Client: What is the target?

Consultant: It is a flavodoxin domain-containing protein from Clostridia, possibly just one domain of it. The site combines loops bearing aromatic and charged side chains with a largely hydrophobic helical stretch.

Client: The target sequence is: MNTVIIFASRYGTAKECAEILARQIYGSVDLVDIQTEGVPELAHYDQVIIGGSIRFGQIQKQIKRFCRENIEELTKKKIGLFICCGLLENAKQNIENSFPQQLLDHAAAVECFGGKIDLNKLSFFDRIITNMVMKAVDQQGDKPAVLVEKIDRFCHEMNRDITKEWMKDFE

The starting design, an 84-residue minibinder, is: SLMTPEEFERAIYRLADLVRQYIRAMRLSGRYPGNRRYARRAERLLRQMLRLARRMLRFYRGGREEVTEEAVYDIVDSLVWRMQ

In silico complex, binder last:
């Protein structure tokens, strides 16, 4: 089983999620950051997992373009799709906005993994201004987090076909 | 481009208020997707946040310095993550 995980990340969250996935998916797993490494040749892969982070309701343009330009080939493979977003009430809407409906209908697993922000990934000026605003608010809700149990379920779905083939009978 | 220090201080609180309104509008849009008013409100609030953040960043960087759209987006997006 050859799997590629194609991701785009802001603040490190989608990269962290992709790394967790790579440790749990059976067989050979390649990680590709589409923002820096370009689009890989898909012919060698049996499974493709595609994901990114949500900003203002939108996944990265590179992910959208990849899905659109490769839709015919992707629908011949086992597909997993994920997003990272903090506003979980918007997860369904963000998923629908991020991926073509044809790919969503085909996918074996589709999930939102939540996420968190790593402030060290922000520029110096961004941190100063955002800290000024946060100091003025003096209130915070629950911190968003990576939803490991959703990652575990997603990996179970992606790995299930290997187990199913082993247990296949003709009765 | 012409924000005074007093306007910058007020902008800090105004931006916080806009982010809270945006988060609320986005949550309502997710909860009631058939009501397009919430999504449209979120879009209007986003444009206001981006315009204000751009002015704040220009002030902080000393006026006529070039401000990239990505930097403005990062400021607003990081606040949305932190204030939810």
């Amino acid at each position: 089983m050859n799997t590629v995980i194609i991701f785009a990340s802001r603040y490190g969250t989608a990269k962290e999620c992709a790394e967790i996935l790579a440790r749990q998916i059976y067989g050979s797993v390649d990680l590709v950051d589409i923002q820096t490494e370009g689009v890989p040749e898909l012919a060698h892969y049996d499974q493709v997992i595609i994901g990114g982070s949500i900003r203002f309701g939108q996944i990265q343009k590179q992910i959208k373009r990849f899905c659109r330009e490769n839709i015919e080939e992707l629908t011949k493979k086992k597909i997993g799709l994920f997003i990272c977003c903090g506003l979980l009430e918007n997860a369904k809407q963000n998923i629908e906005n991020s991926f073509p409906q044809q790919l969503l209908d085909h996918a074996a697993a589709v999930e939102c993994f939540g996420g968190k922000i790593d402030l060290n990934k922000l520029s110096f000026f961004d941190r100063i201004i955002t800290n000024m605003v946060m100091k003025a608010v003096d209130q915070q809700g629950d911190k968003p987090a990576v939803l490991v149990e959703k990652i575990d379920r997603f990996c179970h779905e992606m790995n299930r076909d290997i187990t199913k083939e082993w247990m296949k009978d003709f009765e | 481009s012409l924000m005074t220090p007093e306007e910058f201080e007020r902008a800090i609180y105004r931006l916080a208020d806009l982010v809270r309104q945006y988060i609320r509008a986005m949550r309502l849009s997710g909860r009631y997707p058939g009501n397009r008013r919430y999504a449209r409100r979120a879009e209007r609030l986003l444009r206001q946040m981006l315009r204000l953040a751009r002015r704040m960043l220009r002030f902080y960087r000393g006026g006529r310095e070039e401000v990239t759209e990505e930097a403005v987006y990062d400021i607003v997006d990081s606040l949305v993550w932190r204030m939810q």

Consultant: All structures and binding outcomes here come from computation, not measurement. Each round edits the binder and is compared with the template, the best design so far.

Client: What does leucine in place of Arg82 do?

Consultant: This helix 3 arginine lies against target Leu119 and Met134 and hydrogen-bonds to Thr130 and Asn131. The edit is predicted to be advantageous and enters the template. Leucine gives up those bonds but adds target Ile117, so this patch probably prefers a hydrophobic partner.

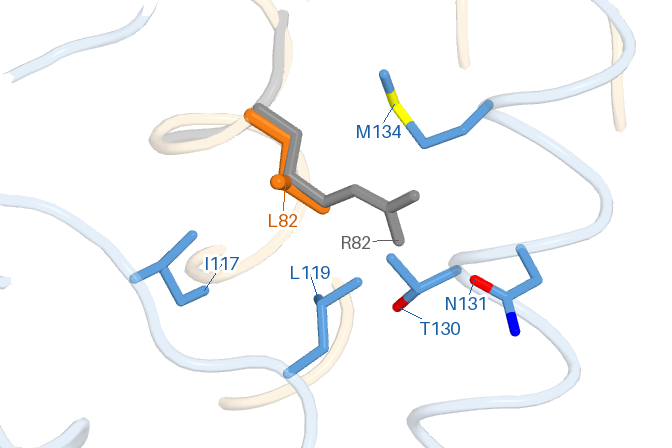
Leucine in place of Arg82 near target Ile117, Leu119 and Met134, with the old side chain gray, the new orange and target residues blue. In every panel, a dashed line is a polar contact in that particular model; a bond that most other predictions lack is treated as absent in the text.

Client: And isoleucine in place of Ala53?

Consultant: Ala53, in helix 2, has no lasting target contact. The edit is expected to reduce affinity and is dropped. Isoleucine makes none either, though binder Leu57 loses target Ile129; perhaps the added bulk shifts the helices.

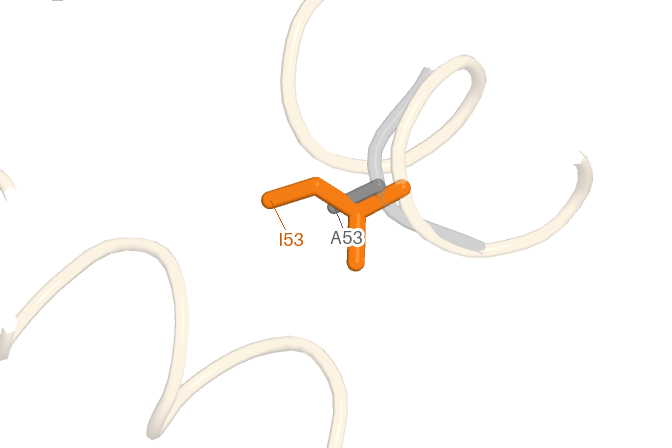
Isoleucine in place of Ala53, with no target residue close enough to draw.

Client: What about glutamate in place of both Met26 and Asp77, with leucine in place of Met83?

Consultant: Met26, in helix 1, touches target Leu87 and Asn90. In helix 3, Asp77 hydrogen-bonds to target Tyr11 and meets Arg55 and Phe56, while Met83 touches Met134 and Gln139. The set is predicted to be damaging and is discarded. Glu26 adds a hydrogen bond to target Asn90, Glu77 forms salt bridges with Arg10 and Arg55, and Leu83 loses Gln139. The contacts reveal no clear culprit.

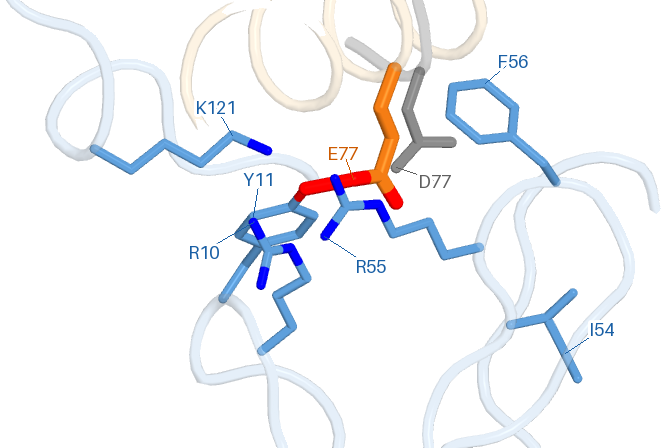
Glutamate in place of Asp77 among target Arg10, Tyr11, Arg55 and Phe56.

Client: Suppose we have asparagine in place of Gly30, valine in place of Ile75 and lysine in place of Trp81?

Consultant: Gly30 grazes target Glu89, Asn90 and Gln93; Ile75 touches Asp126 and Ile129; Trp81 nestles among Tyr11, Cys85, Gly86, Lys116, Ile117 and Pro144. These edits are expected to reduce affinity sharply, so the template stands. Asn30 bonds to the target's Glu89 backbone, but Val75 loses Ile129 and Lys81 retains only Ile117. Emptying the tryptophan's pocket is a likely cause, though not an isolated one.

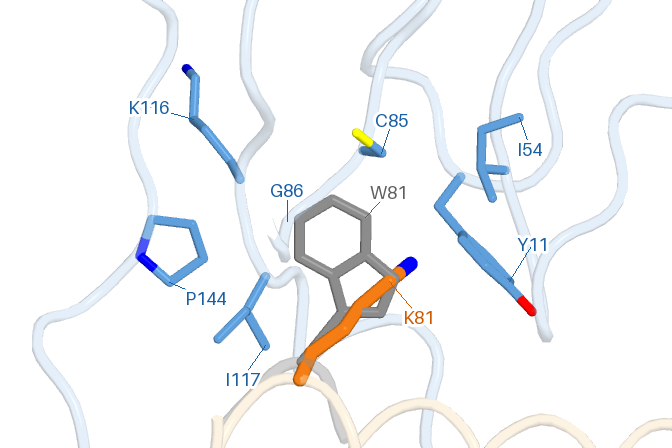
Lysine in place of Trp81 near target Tyr11, Cys85, Ile117 and Pro144.

Client: And glutamate in place of both Asp74 and Asp77?

Consultant: Asp74 forms a salt bridge with target Arg55 near the like-charged Asp126; Asp77 bonds to Tyr11. The pair is predicted to be highly damaging and is dropped. Glu77 now pairs with target Arg55, while Glu74 only brushes it. Side-chain length may matter here even with charge preserved.

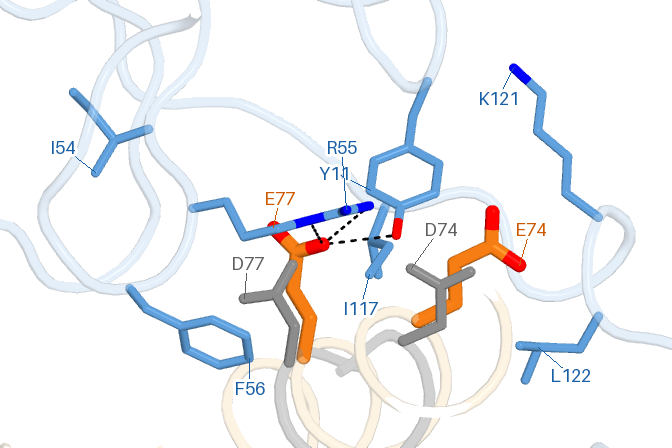
Glutamate in place of Asp74 and Asp77 near target Tyr11, Arg55 and Phe56.

Client: How does tyrosine in place of Met83 fare?

Consultant: Met83 rests on target Met134, and its backbone bonds to Gln139. Tyrosine is expected to reduce affinity and is not kept. It touches target Val137 and Gln139 but leaves Met134, suggesting the ring fits poorly there.

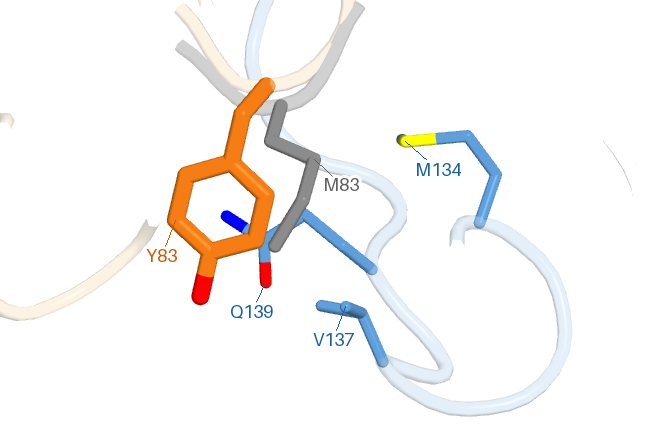
Tyrosine in place of Met83 beside target Met134, Val137 and Gln139.

Client: What of tyrosine in place of both Arg27 and Val76, with phenylalanine in place of Tyr60?

Consultant: Arg27 touches target Leu87 and pairs with Glu89, Tyr60 lies on Phe125 and Ile128, and Val76 meets Phe56. The combination is predicted to be severely damaging and is discarded. Phe60 keeps its partners, but Tyr27 moves to target Gln58 and Asn97, and Tyr76 hardly reaches Phe56. The binder shifts, possibly to accommodate the two new tyrosines.

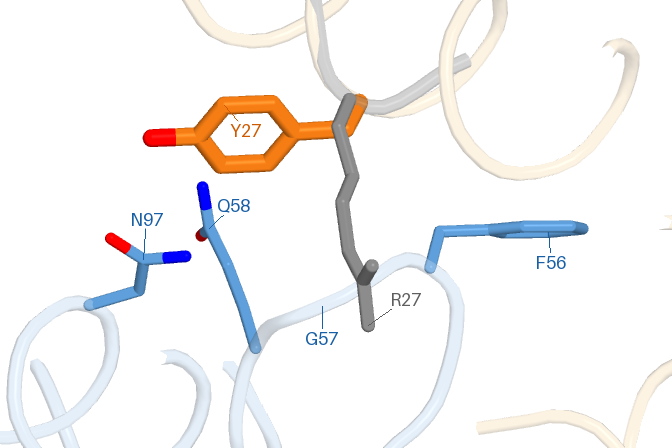
Tyrosine in place of Arg27 near target Gln58 and Asn97, with the old binder overlaid on the new pose.

Client: And glutamate in place of Tyr13, arginine in place of Tyr60 and glutamine in place of Ile75?

Consultant: Tyr13 touches target Ala136, Tyr60 covers Phe125 and Ile128, and Ile75 meets Asp126 and Ile129. Together the edits are expected to enhance affinity, and all join the template. Glu13 has no stable contact, but Arg60 forms a salt bridge with target Asp126, and Gln75 hydrogen-bonds to Thr130 and the Asp126 backbone. Satisfying these polar groups plausibly helps, although no edit earns individual credit.

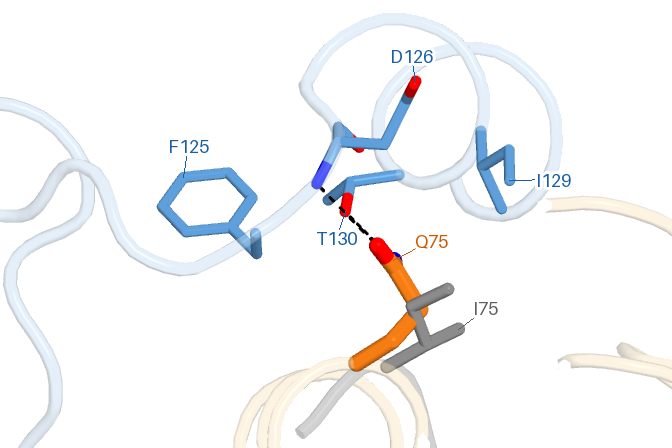
Glutamine in place of Ile75 near target Asp126, Ile129 and Thr130.

Client: What happens with arginine in place of Ala39?

Consultant: Ala39, in helix 2, makes no consistent target contact. The edit is predicted to be tolerated, without gain, so alanine stays. Arginine merely skims target Gln93, probably too peripheral a contact to matter.

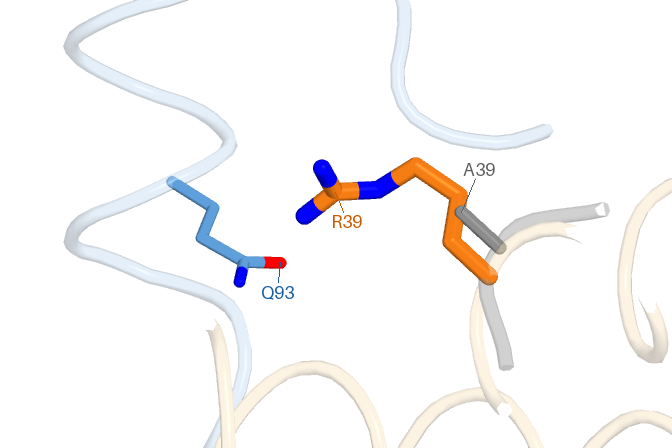
Arginine in place of Ala39 near target Gln93.

Client: And aspartate in place of Glu13, with tyrosine in place of Arg60?

Consultant: Glu13 has no steady partner; Arg60 pairs with target Asp126 and touches Ile128 and Ile129. Predicted to be damaging, these edits are dropped. Asp13 grazes target Ala136, and Tyr60 gains Phe125 and Met132 but loses the salt bridge. That loss may matter, even though binder Arg61 takes over the pairing.

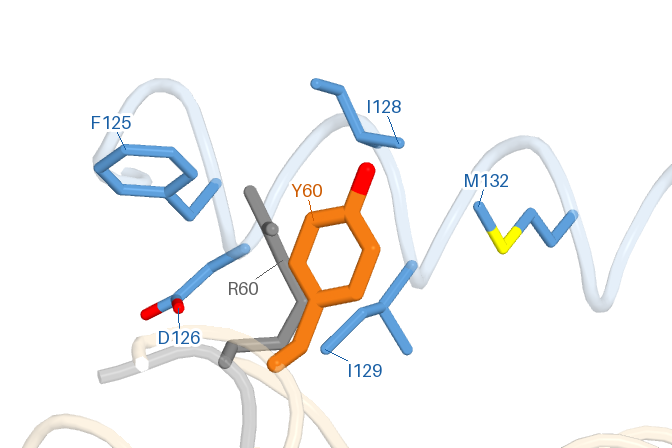
Tyrosine in place of Arg60 near target Phe125, Asp126 and Met132.

Client: How about methionine in place of Leu15 and glutamate in place of Asp77?

Consultant: Leu15, in helix 1, brushes target Ile129 and Val133; Asp77 bonds to Tyr11. The pair is expected to reduce affinity greatly and is discarded. Met15 settles against target Val133, while Glu77 loses the Tyr11 bond. Every round with Glu77 has fared worse, suggesting the shorter acid fits better, though that edit never appears alone.

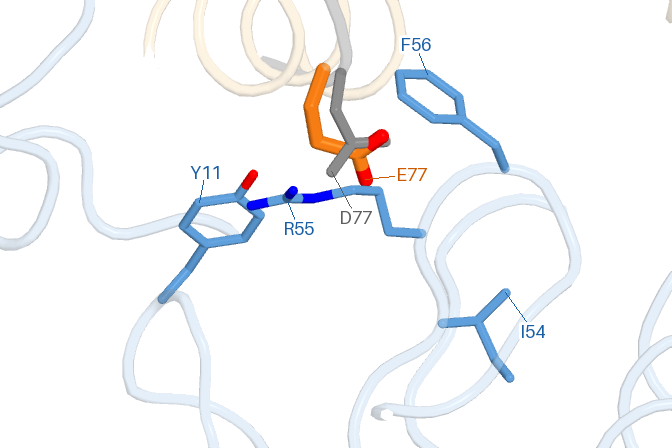
Glutamate in place of Asp77 beside target Tyr11, Arg55 and Phe56.

Client: And alanine in place of Met83?

Consultant: In this template, Met83 touches target Met134 and Val137. Alanine is predicted to be tolerated, leaving affinity about level, and methionine stays. Unlike tyrosine, it still meets target Met134, so a long side chain seems unnecessary.

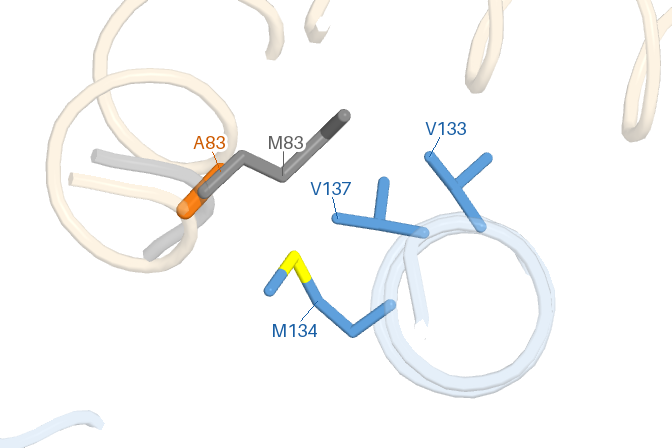
Alanine in place of Met83 near target Val133, Met134 and Val137.

Client: What about asparagine in place of Gly30 and tyrosine in place of Val76?

Consultant: Gly30 lies lightly against target Glu89, Asn90 and Gln93, and Val76 against Phe56. This pair is predicted to be very damaging and is dropped. No reliable binding arrangement emerges, so new contacts cannot be read. Both edits enlarge small residues, which may cause crowding.

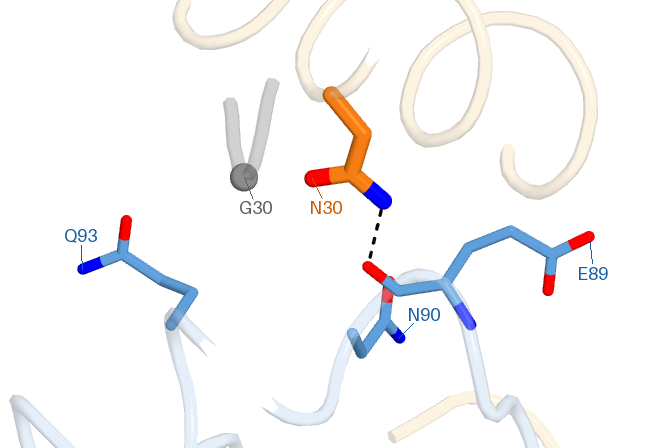
Asparagine in place of Gly30 near target Glu89, Asn90 and Gln93.

Client: Consider tyrosine in place of Met56, methionine in place of Arg60 and isoleucine in place of Val80.

Consultant: Met56 touches target Ile129, Arg60 pairs with Asp126, and Val80 just reaches Phe56. The three are expected to reduce affinity, so the template holds. Tyr56 keeps target Ile129 and Ile80 meets Phe56 more fully, but Met60 retains only Ile129. Losing the salt bridge is again a plausible contributor.

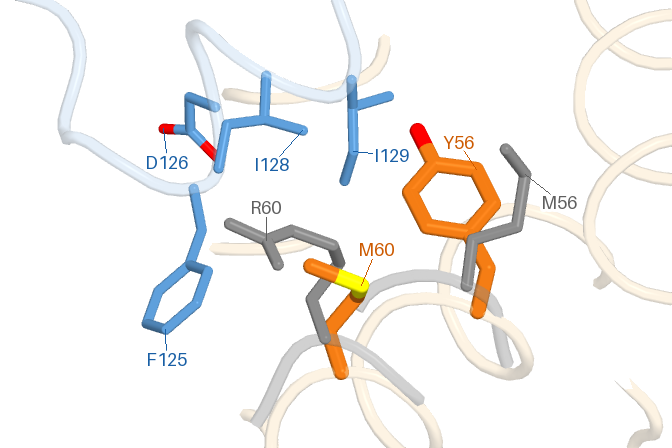
Tyrosine in place of Met56 and methionine in place of Arg60 near target Asp126, Ile128 and Ile129.

Client: And valine in place of Arg27, with alanine in place of Leu57?

Consultant: Arg27 touches target Leu87 and pairs with Glu89; Leu57 rests on Ile129. The edits are predicted to be damaging and are not kept. Val27 touches target Glu89 without a salt bridge, and Ala57 scarcely reaches Ile129. Either shortening could be responsible.

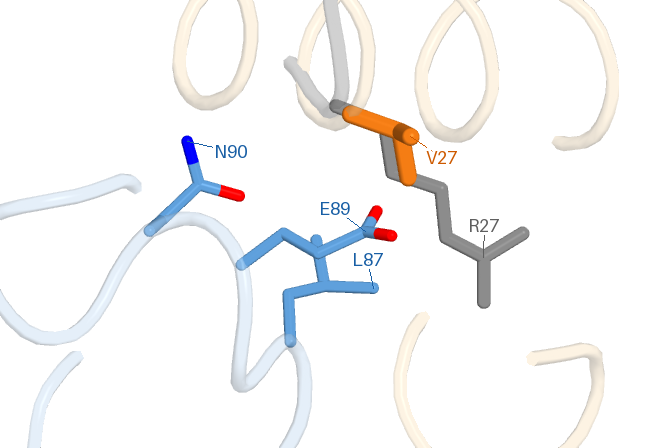
Valine in place of Arg27 near target Leu87, Glu89 and Asn90.

Client: What does leucine in place of Val76 do?

Consultant: Val76 sits against target Phe56. Leucine is expected to reduce affinity, so valine remains. The contact survives, but binder Gln75 loses target Ile129. Together with the tyrosine rounds, this suggests little room for anything larger.

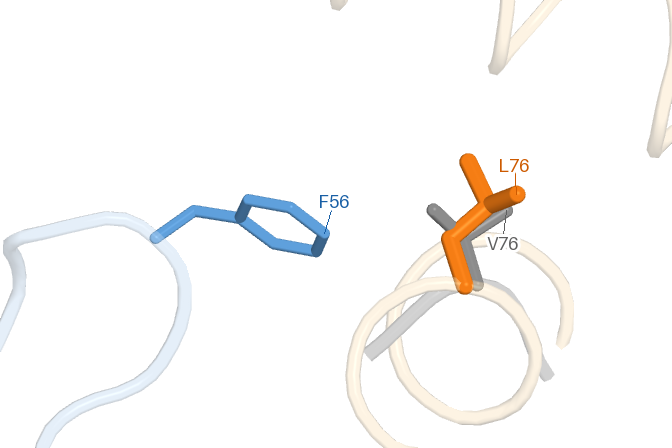
Leucine in place of Val76 beside target Phe56.

Client: And tryptophan in place of Asp74, with isoleucine in place of Ser78?

Consultant: Both helix 3 residues touch target Phe124, and Asp74 pairs with Arg55. The pair is predicted to be advantageous and enters the template. Trp74 gives up the salt bridge but spreads over target Arg10, Tyr11, Phe124 and Phe125, bonding to the Phe124 backbone. Ile78 meets target Tyr11, Ile117 and Phe125. Burying this aromatic surface probably explains the gain, which the edits share.

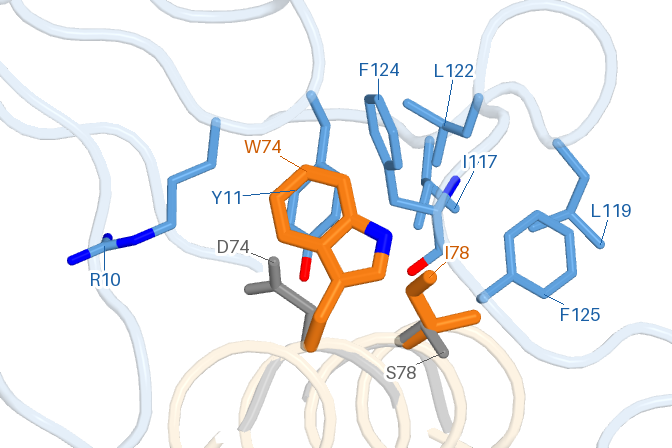
Tryptophan in place of Asp74 and isoleucine in place of Ser78 among target Tyr11, Ile117, Phe124 and Phe125.

Client: Which design is best overall?

Consultant: That template, which is expected to enhance affinity greatly over the start. It carries Glu13, Arg60, Trp74, Gln75, Ile78 and Leu82, and its predicted interface is confident.

Its sequence is: SLMTPEEFERAIERLADLVRQYIRAMRLSGRYPGNRRYARRAERLLRQMLRLARRMLRFRRGGREEVTEEAVYWQVDILVWLMQ

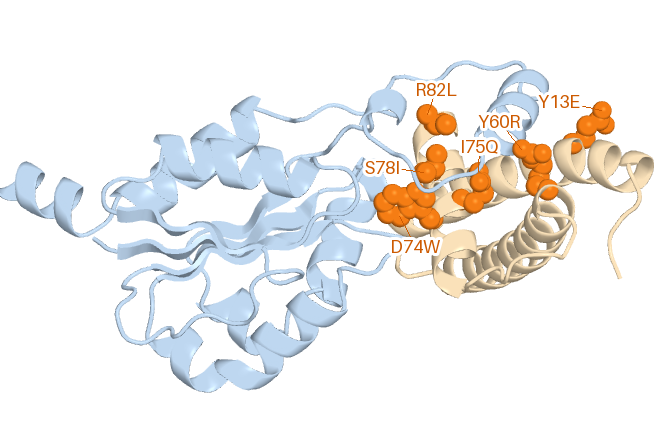
The final complex, with the target pale blue, the binder pale orange and side chains that differ from the start as orange spheres.

Client: So what does this target want from a binder?

Consultant: The predictions favor an interface centered on helix 3: Trp81 in the pocket by target Cys85 and Pro144, Trp74 and Ile78 against the aromatic loops, Leu82 by Met134, and compact Val76 against Phe56. Binder Phe8, Ile12, Met56 and Leu57 cover target Ile129. The favored polar partners are binder Asp77 for target Tyr11, Arg60 and Gln75 for Asp126 and Thr130, and Arg27 near Glu89.

Single edits argue against extra bulk at binder positions 53 and 76, and against tyrosine at 83. Less certainly, because these edits come in groups, the predictions favor keeping Gly30 small and Asp77 short, and avoiding the loss of Trp81 or either arginine.